The starting design was a nanobody (VHH) set against a bacterial Knr4/Smi1-like domain-containing protein. Residues are numbered sequentially along each chain, not by an antibody scheme.

Target: MEISAGNLHFGIDLIPIFEESRKGLVDICYPNYDNPYDKIFHNKLVFQELDNGDLLAIDLEKESYGKVVYLSHDGSDLHGYVMANSFAEFLEEYTKLGCVGGEDWQWEVFTNNHTTPIDSTCENAKKWLELMR

Starting binder: EVQLVESGGGVVQPGGSLRLSCAASGSVYHIAAMAWYRQAPGKQRELVALIKSNGDTESADSVKGRFTISRVNAKDTVYLQMNSLRPEDTALYYCYMEGFRNLIKREYWGQGTLVTVSS

The predicted pose of the binder on its target:
């Protein structure tokens, strides 16, 4: 089964392939669990790699289980940022905004100055949707 | 297109020091390792020093104690501090980086910077 949302494409059949490749990438590139930056990459179910190399993932940590989080390859302030409280919420908010793009610079304007997940009802979202009419 | 750019090469007398630097013109993305290789005239390219993402380093026996590899945190930049230089260190020094893109390991090489150790 494959799901498409603008420039994001998800295949349930591809999740095991992403997980296997992700383990190699994470273990090699982000091995220092004592480093907060590296630690954020672990215990995640990656479902999308973006054109800029950043990753979108479902968090598997106990305290934040099921949230959609951003994983920055270059140490962005949005590394580990909660984009949605669930995958279903992510798809809903993202599609309401017209699938603006998964890279941090594309969606961060819809986070109420980095205080909420992606919010299709925020002031910037209202302005954006008027332009798209 | 990512391109690695070396700098810091030059002519130095035996016993001298040089510091090589290398920066990527774009993003290497999920960096696995950074390294310096060298190639002297008529010889095969050889590893000089390597730094892994966990901070572990490896060096050729011929440079241990004299050369130190280091990286800038959260940047695609790597350095080679070369001390107590000898004539046999004369070579073209290449920057190397290894990273993941599209979940595939990718290798990147610089064009090289010349180091000459002579009186």
């Amino acid at each position: 089964m494959e799901i498409s949302a603008g420039n994001l494409h998800f295949g349930i059949d591809l999740i095991p392939i992403f997980e296997e490749s992700r383990k190699g990438l994470v273990d090699i590139c982000y091995p220092n669990y004592d480093n907060p930056y590296d630690k954020i990459f672990h215990n995640k179910l990656v479902f999308q790699e973006l054109d800029n190399g950043d990753l979108l993932a479902i968090d598997l940590e106990k305290e934040s289980y099921g949230k959609v989080v951003y994983l920055s390859h270059d140490g962005s302030d949005l590394h580990g940022y909660v984009m949605a409280n669930s995958f279903a919420e992510f798809l809903e908010e993202y599609t309401k905004l017209g699938c603006v793009g998964g890279e941090d610079w594309q969606w961060e304007v819809f986070t109420n100055n980095h205080t909420t997940p992606i919010d299709s009802t925020c002031e910037n979202a209202k302005k954006w949707l008027e332009l798209m009419r | 297109e990512v391109q690695l750019v070396e700098s810091g090469g030059g002519v130095v007398q035996p016993g001298g020091s040089l510091r090589l630097s290398c920066a990527a013109s774009g993003s290497v993305y999920h960096i696995a390792a950074m390294a310096w290789y060298r190639q002297a005239p008529g010889k095969q390219r050889e590893l000089v020093a390597l730094i892994k993402s966990n901070g572990d380093t490896e060096s050729a026996d011929s440079v241990k104690g004299r050369f130190t590899i280091s990286r800038v945190n959260a940047k695609d930049t790597v350095y080679l501090q070369m001390n107590s230089l000898r004539p046999e260190d004369t070579a073209l020094y290449y920057c190397y980086m290894e990273g993941f893109r599209n979940l595939i390991k990718r290798e990147y090489w610089g064009q090289g910077t010349l180091v000459t150790v002579s009186s």

All structures and effects described here are model predictions, plausible but never measured.

In the binder's CDR1, Tyr29 lay against the target's Asn52, Gly53 and His73. Its neighbor His30 nestled among the target's Leu25, Cys29, Tyr30, Leu55 and His73, hydrogen bonding to Tyr30 and the Gly53 backbone. In CDR2, Ser53 hydrogen bonded to the target's Cys29 backbone, and Asn54 rested on the target's Pro31. In CDR3, Phe100 covered the target's helical Leu25, Ile28 and Cys29, while Arg101 formed a salt bridge with the target's Glu49. The binder's Asn102 and Leu103 also held Glu49 through their backbones.

## Variant 1

Asparagine in place of His30, with valine in place of Phe100, was expected to lower affinity. No reliable pose emerged. Both mutations replaced well-packed rings with smaller groups, so lost surface was a likely cause, though their shares could not be separated.

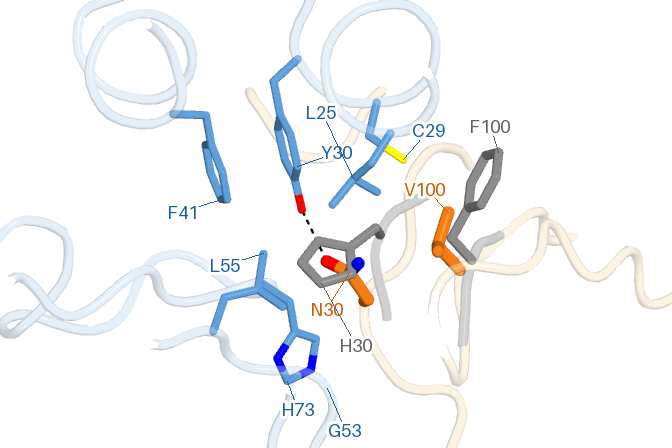
Asn30 and Val100 near the target's Leu25, Cys29 and Tyr30, with old side chains gray, new ones orange and target residues blue. In every panel, a dashed line is a polar contact in that particular model; the text counts only contacts that most of the models share.

## Variant 2

With tryptophan in place of Ser53, predicted binding went down, and the binder could not be placed with confidence. Serine had sat close enough to bond with the target's Cys29 backbone, probably leaving too little room for an indole.

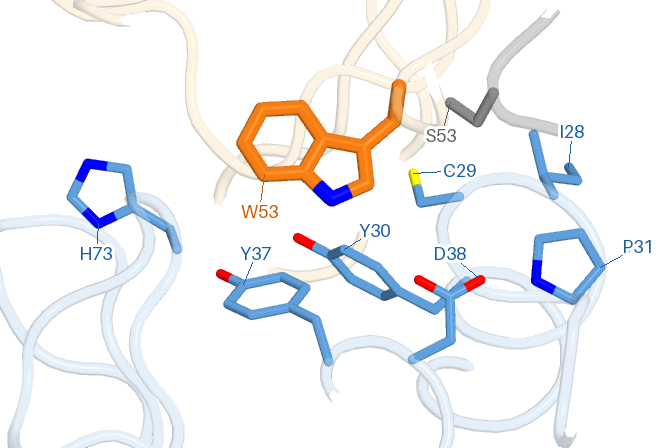
Tryptophan in place of Ser53, near the target's Cys29 and Pro31.

## Variant 3

For isoleucine in place of Asn54, the prediction was essentially unchanged binding. Either residue leaned on the target's Pro31, and the more hydrophobic one brought no evident benefit. The starting sequence remained the working design.

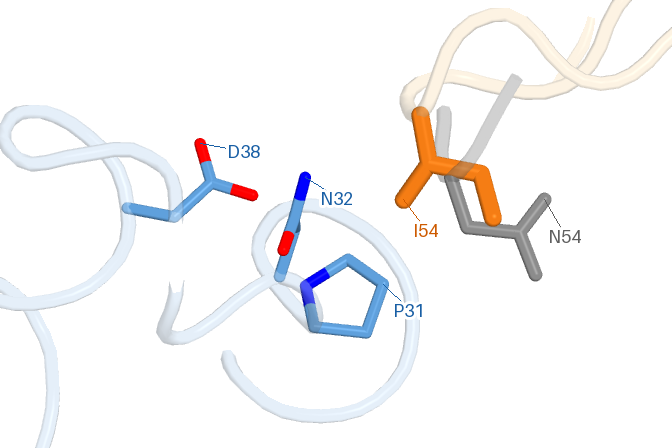
Isoleucine in place of Asn54, beside the target's Pro31.

## Variant 4

Following the introduction of tryptophan in place of Tyr29 and isoleucine in place of Gly99, modelled binding was enhanced. Trp29 met the target's Asn52, Gly53 and His73 as tyrosine had, perhaps covering them more fully. Position 99 made no lasting contact before or after, so any contribution was presumably indirect.

Elsewhere, Leu103 gained the target's Val46, while His30 lost touch with His73, Ser53 lost its hydrogen bond and Arg101 its salt bridge. Both mutations entered the working design.

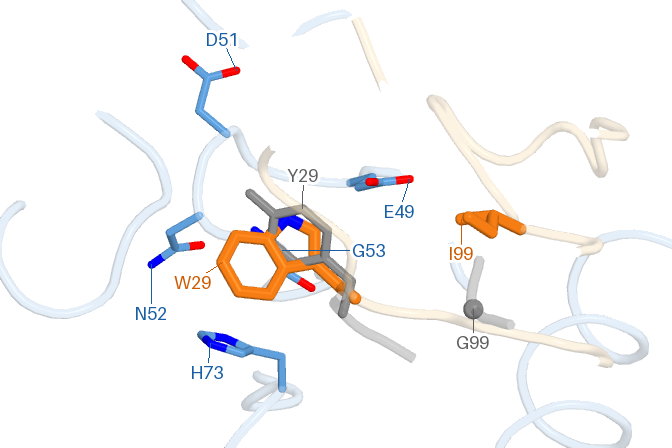
Trp29 and Ile99, shown with the target's Asn52, Gly53 and His73.

## Variant 5

Were the binder to take tyrosine in place of Trp29 and lysine in place of Asn102, the predicted result would be weaker binding. Position 29 kept its partners, and Lys102 kept the backbone bond to the target's Glu49 without adding a salt bridge. The contacts left the decline unexplained.

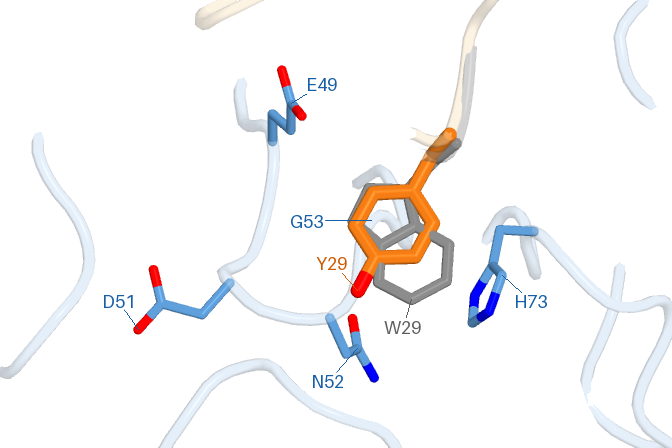
Tyrosine in place of Trp29, beside the target's Asn52, Gly53 and His73.

## Variant 6

Arginine in place of Ser53 and lysine in place of Arg101 rendered the binder far less potent in the model, with no dependable pose. Arg101 had only grazed the target's Glu49, and lysine preserved its charge. Crowding at position 53, against the target's Cys29 and Pro31, was the likelier explanation.

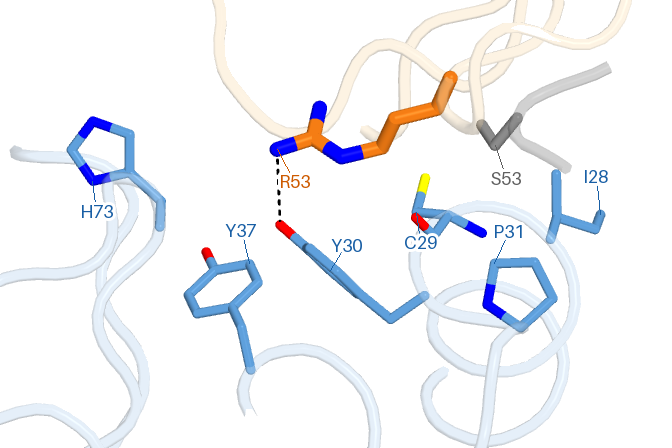
Arginine in place of Ser53, near the target's Cys29 and Pro31.

## Variant 7

Aspartate in place of Ala32, with methionine in place of Asn102, was expected to lower affinity sharply. The pose became uncertain. Ala32 had brushed the target's Ile28 and Cys29, a nonpolar setting where a carboxylate could be costly to bury, although Met102 may also have contributed.

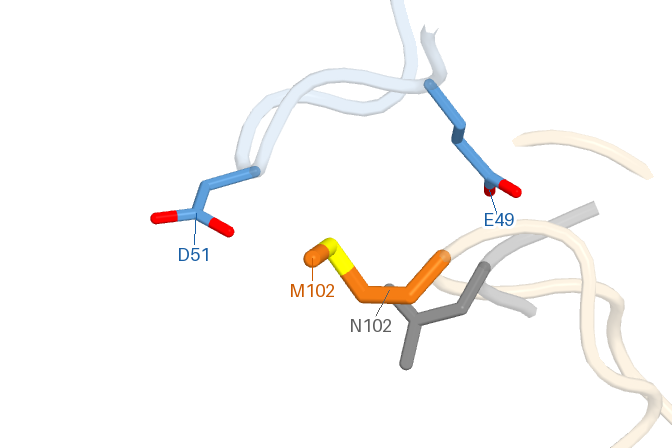
Methionine in place of Asn102, near the target's Glu49 and Asp51.

## Variant 8

Predicted binding fell with tyrosine in place of Leu103, and no convincing pose was found. Leucine had fitted against the target's Val46, Gln48 and Glu49, a stretch of strand that may not accommodate a longer, rigid ring.

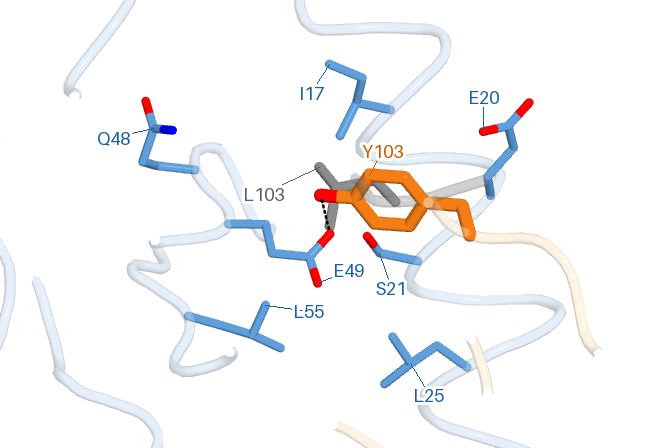
Tyrosine in place of Leu103, near the target's Leu25, Gln48 and Glu49.

## Variant 9

For phenylalanine in place of Trp29 and leucine in place of Arg101, the prediction was much weaker binding. The model settled on no clear pose. A smaller ring over the target's Asn52 and His73, or the loss of positive charge near its Glu49, could have been responsible.

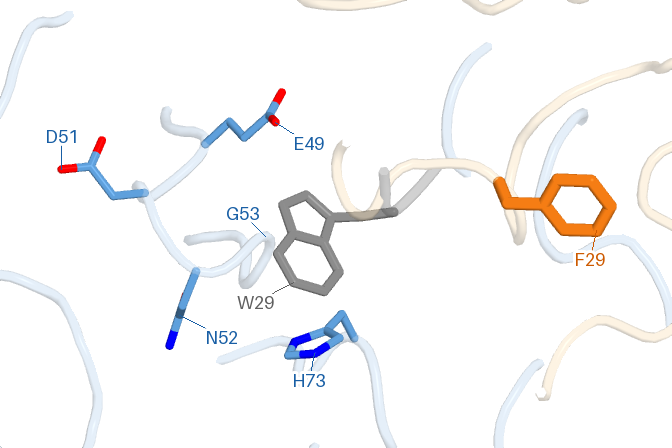
Phenylalanine in place of Trp29, laid onto the earlier design's pose beside the target's Asn52, Gly53 and His73.

## Variant 10

After asparagine in place of His30 and isoleucine in place of Leu103, modelled binding was greatly reduced, without a trustworthy pose. Asparagine can hydrogen bond, but may not span the target's Tyr30 and Gly53 while packing as histidine did. Isoleucine's branching also reshaped the side chain that had met the target's Val46.

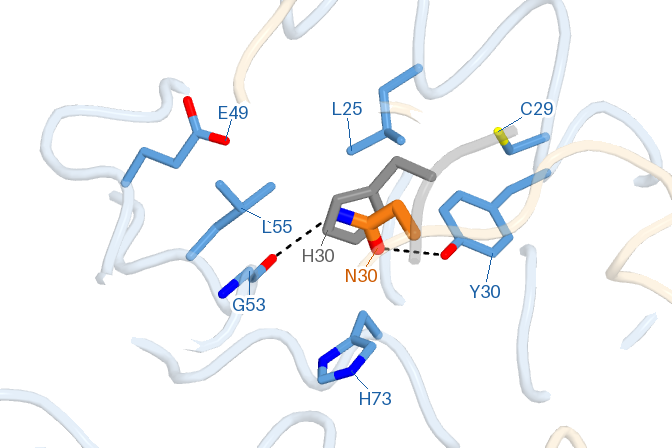
Asparagine in place of His30, near the target's Tyr30, Gly53 and Leu55.

## Variant 11

Given serine in place of Asn54, the binder would be predicted to bind better. Serine still touched the target's Pro31, so the contacts did not explain the gain, though a smaller residue may have eased the loop's fit. Ser54 joined the working design.

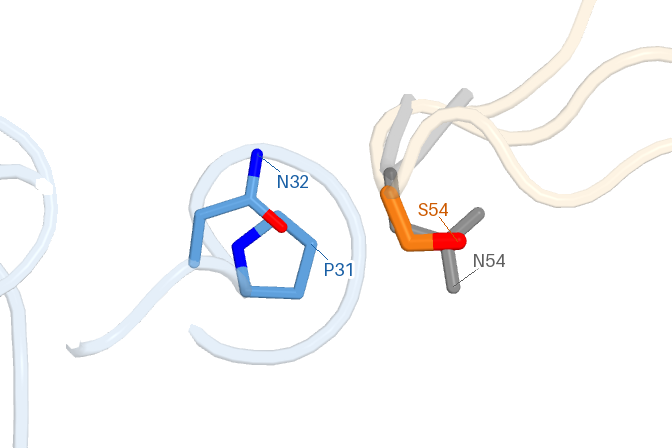
Serine in place of Asn54, beside the target's Pro31 and Asn32.

## Variant 12

Tyrosine in place of Leu103, now alongside Ser54, made the binder less potent in the model. The ring lay against the target's Phe18, Ser21, Leu25 and Glu49, giving up Val46, Gln48 and the backbone bond to Glu49. The new packing apparently did not repay those losses.

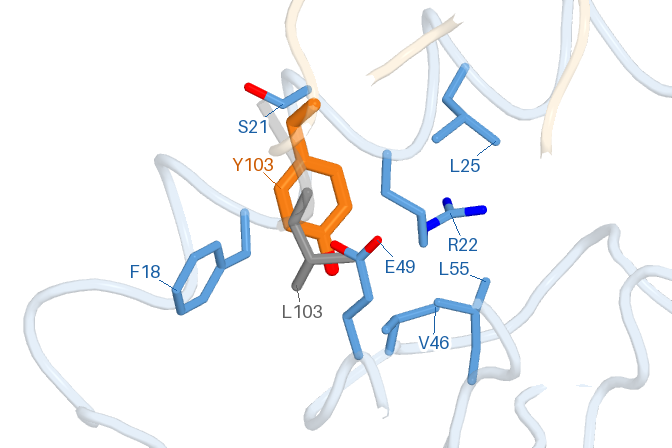
Tyrosine in place of Leu103, near the target's Phe18, Ser21 and Leu25.

## Variant 13

Leucine in place of Ile31 was expected to lower affinity substantially. Both isomers only skimmed the target's Cys29, so the contacts offered no explanation. Isoleucine may instead have supported the shape of CDR1 next to His30.

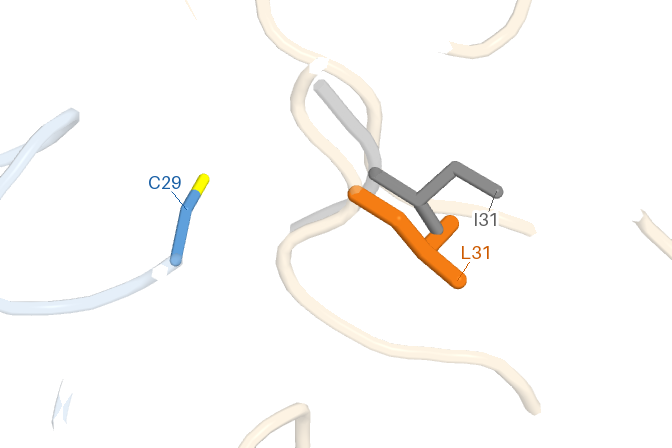
Leucine in place of Ile31, beside the target's Cys29.

## Variant 14

With arginine in place of His30 and tyrosine in place of Ile31, predicted binding dropped steeply, and no pose was credible. Arginine put a long, charged chain where histidine had packed on the target's Leu25, Tyr30 and Leu55. Tyrosine altered a position already shown to be sensitive, so either could have been the cause.

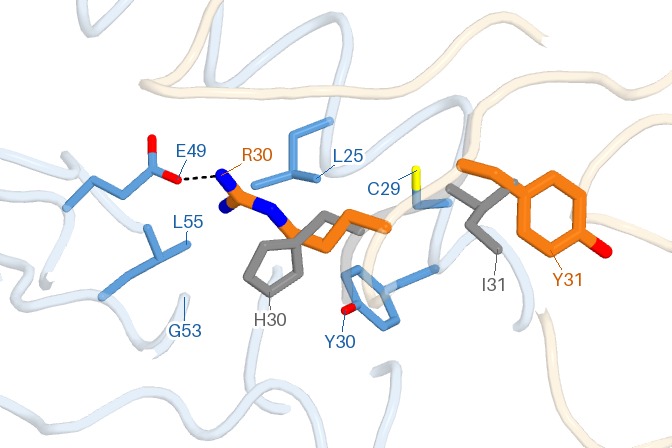
Arg30 and Tyr31, near the target's Cys29, Tyr30 and Leu55.

## Variant 15

For aspartate in place of Asn102 and isoleucine in place of Leu103, the prediction was weaker binding. Both backbone bonds to the target's Glu49 survived, but Asp102 brought a like charge close to it. Ile103 packed only on the target's Val46, no longer on Gln48 or Glu49. Repulsion and poorer packing were both plausible costs.

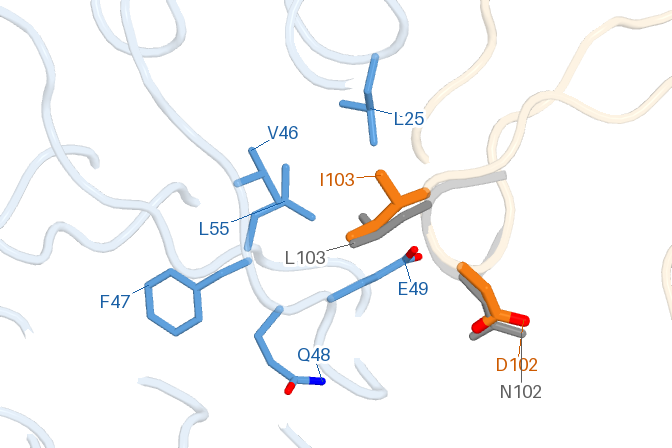
Asp102 and Ile103, near the target's Val46, Gln48 and Glu49.

## Variant 16

With tyrosine in place of Trp29 and arginine in place of Ser53, modelled binding was severely reduced and the pose was in doubt. Tyrosine had allowed a pose in earlier designs, whereas bulky residues at position 53 never had, again suggesting crowding by the target's Cys29 and Pro31.

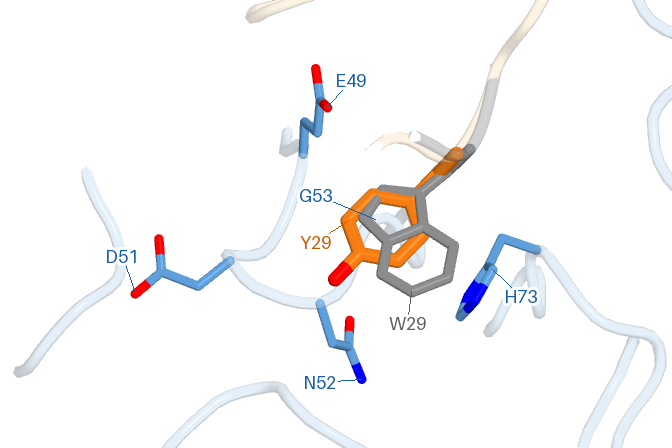
Tyrosine in place of Trp29, near the target's Asn52, Gly53 and His73.

## Variant 17

Were the binder to carry serine in place of Leu103, predicted binding would weaken. Serine kept the backbone bond to the target's Glu49 and added hydrogen bonds to its Ser21 and Arg22, but lost leucine's packing along the strand. Polar bonds, which compete with water, seemed a poor exchange.

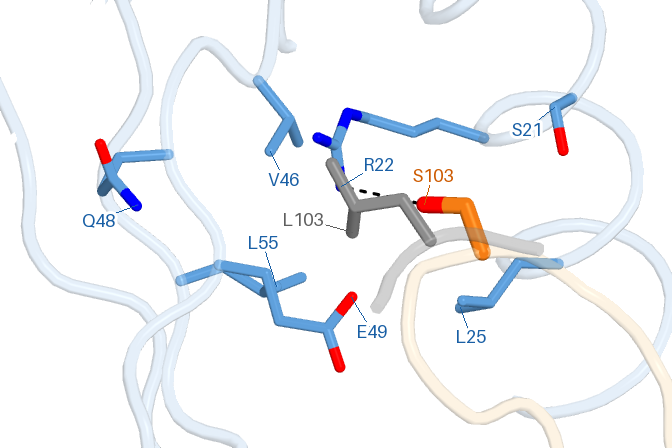
Serine in place of Leu103, near the target's Ser21, Arg22 and Glu49.

## Variant 18

Methionine in place of Ala32 and alanine in place of Ser53 rendered the binder more potent in the model. Where Ala32 had made only glancing contact, the flexible, nonpolar methionine packed on the target's Leu25, Ile28 and Cys29. Ala53 kept serine's contacts with the target's Cys29 and Pro31.

The binder's His30 traded Leu25 for Cys29 and His73, and Phe100 traded Gly24 and Cys29 for Val26. Fuller coverage of the helix plausibly helped, but neither mutation was tested alone. Both were kept.

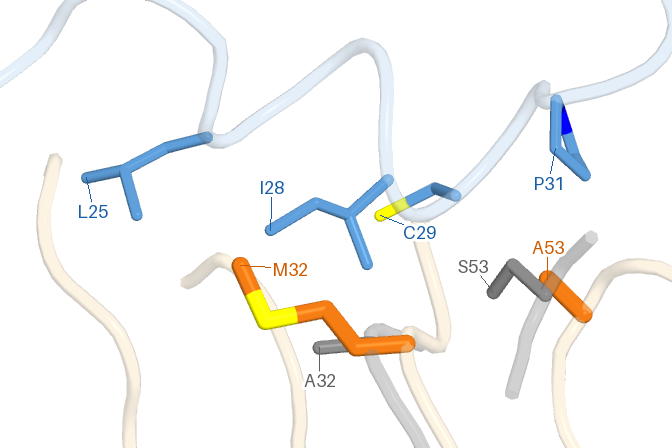
Met32 and Ala53, beside the target's Leu25, Ile28, Cys29 and Pro31.

## The resulting design

The best design overall carried Trp29, Met32, Ala53, Ser54 and Ile99. It was predicted to bind far better than the start, with moderate confidence in the modelled interface.

Final binder: EVQLVESGGGVVQPGGSLRLSCAASGSVWHIMAMAWYRQAPGKQRELVALIKASGDTESADSVKGRFTISRVNAKDTVYLQMNSLRPEDTALYYCYMEIFRNLIKREYWGQGTLVTVSS

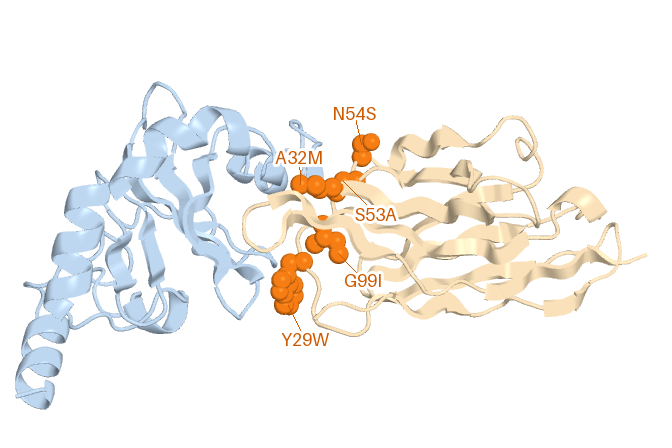
The final complex, with the target pale blue, the binder pale orange and side chains that differ from the start as orange spheres.

## What the target wants

The predictions favored nonpolar coverage of the target's helix and neighboring strands: methionine at binder position 32 against Leu25, Ile28 and Cys29, phenylalanine at 100 against Leu25, Val26, Val46 and Leu55, and leucine at 103 along Val46 to Glu49. They also favored tryptophan at 29 over the target's Asn52, Gly53 and His73, histidine at 30 bonding to its Tyr30 and Gly53, and small residues at 53 and 54 beside its Pro31. The backbones of binder positions 102 and 103 held the target's Glu49.

They disfavored bulk at binder position 53, leucine at 31, and tyrosine or serine at 103. Replacing His30 or Arg101, or putting an acid at 32 or 102, also fared poorly, though only in paired mutations, which makes those warnings less certain.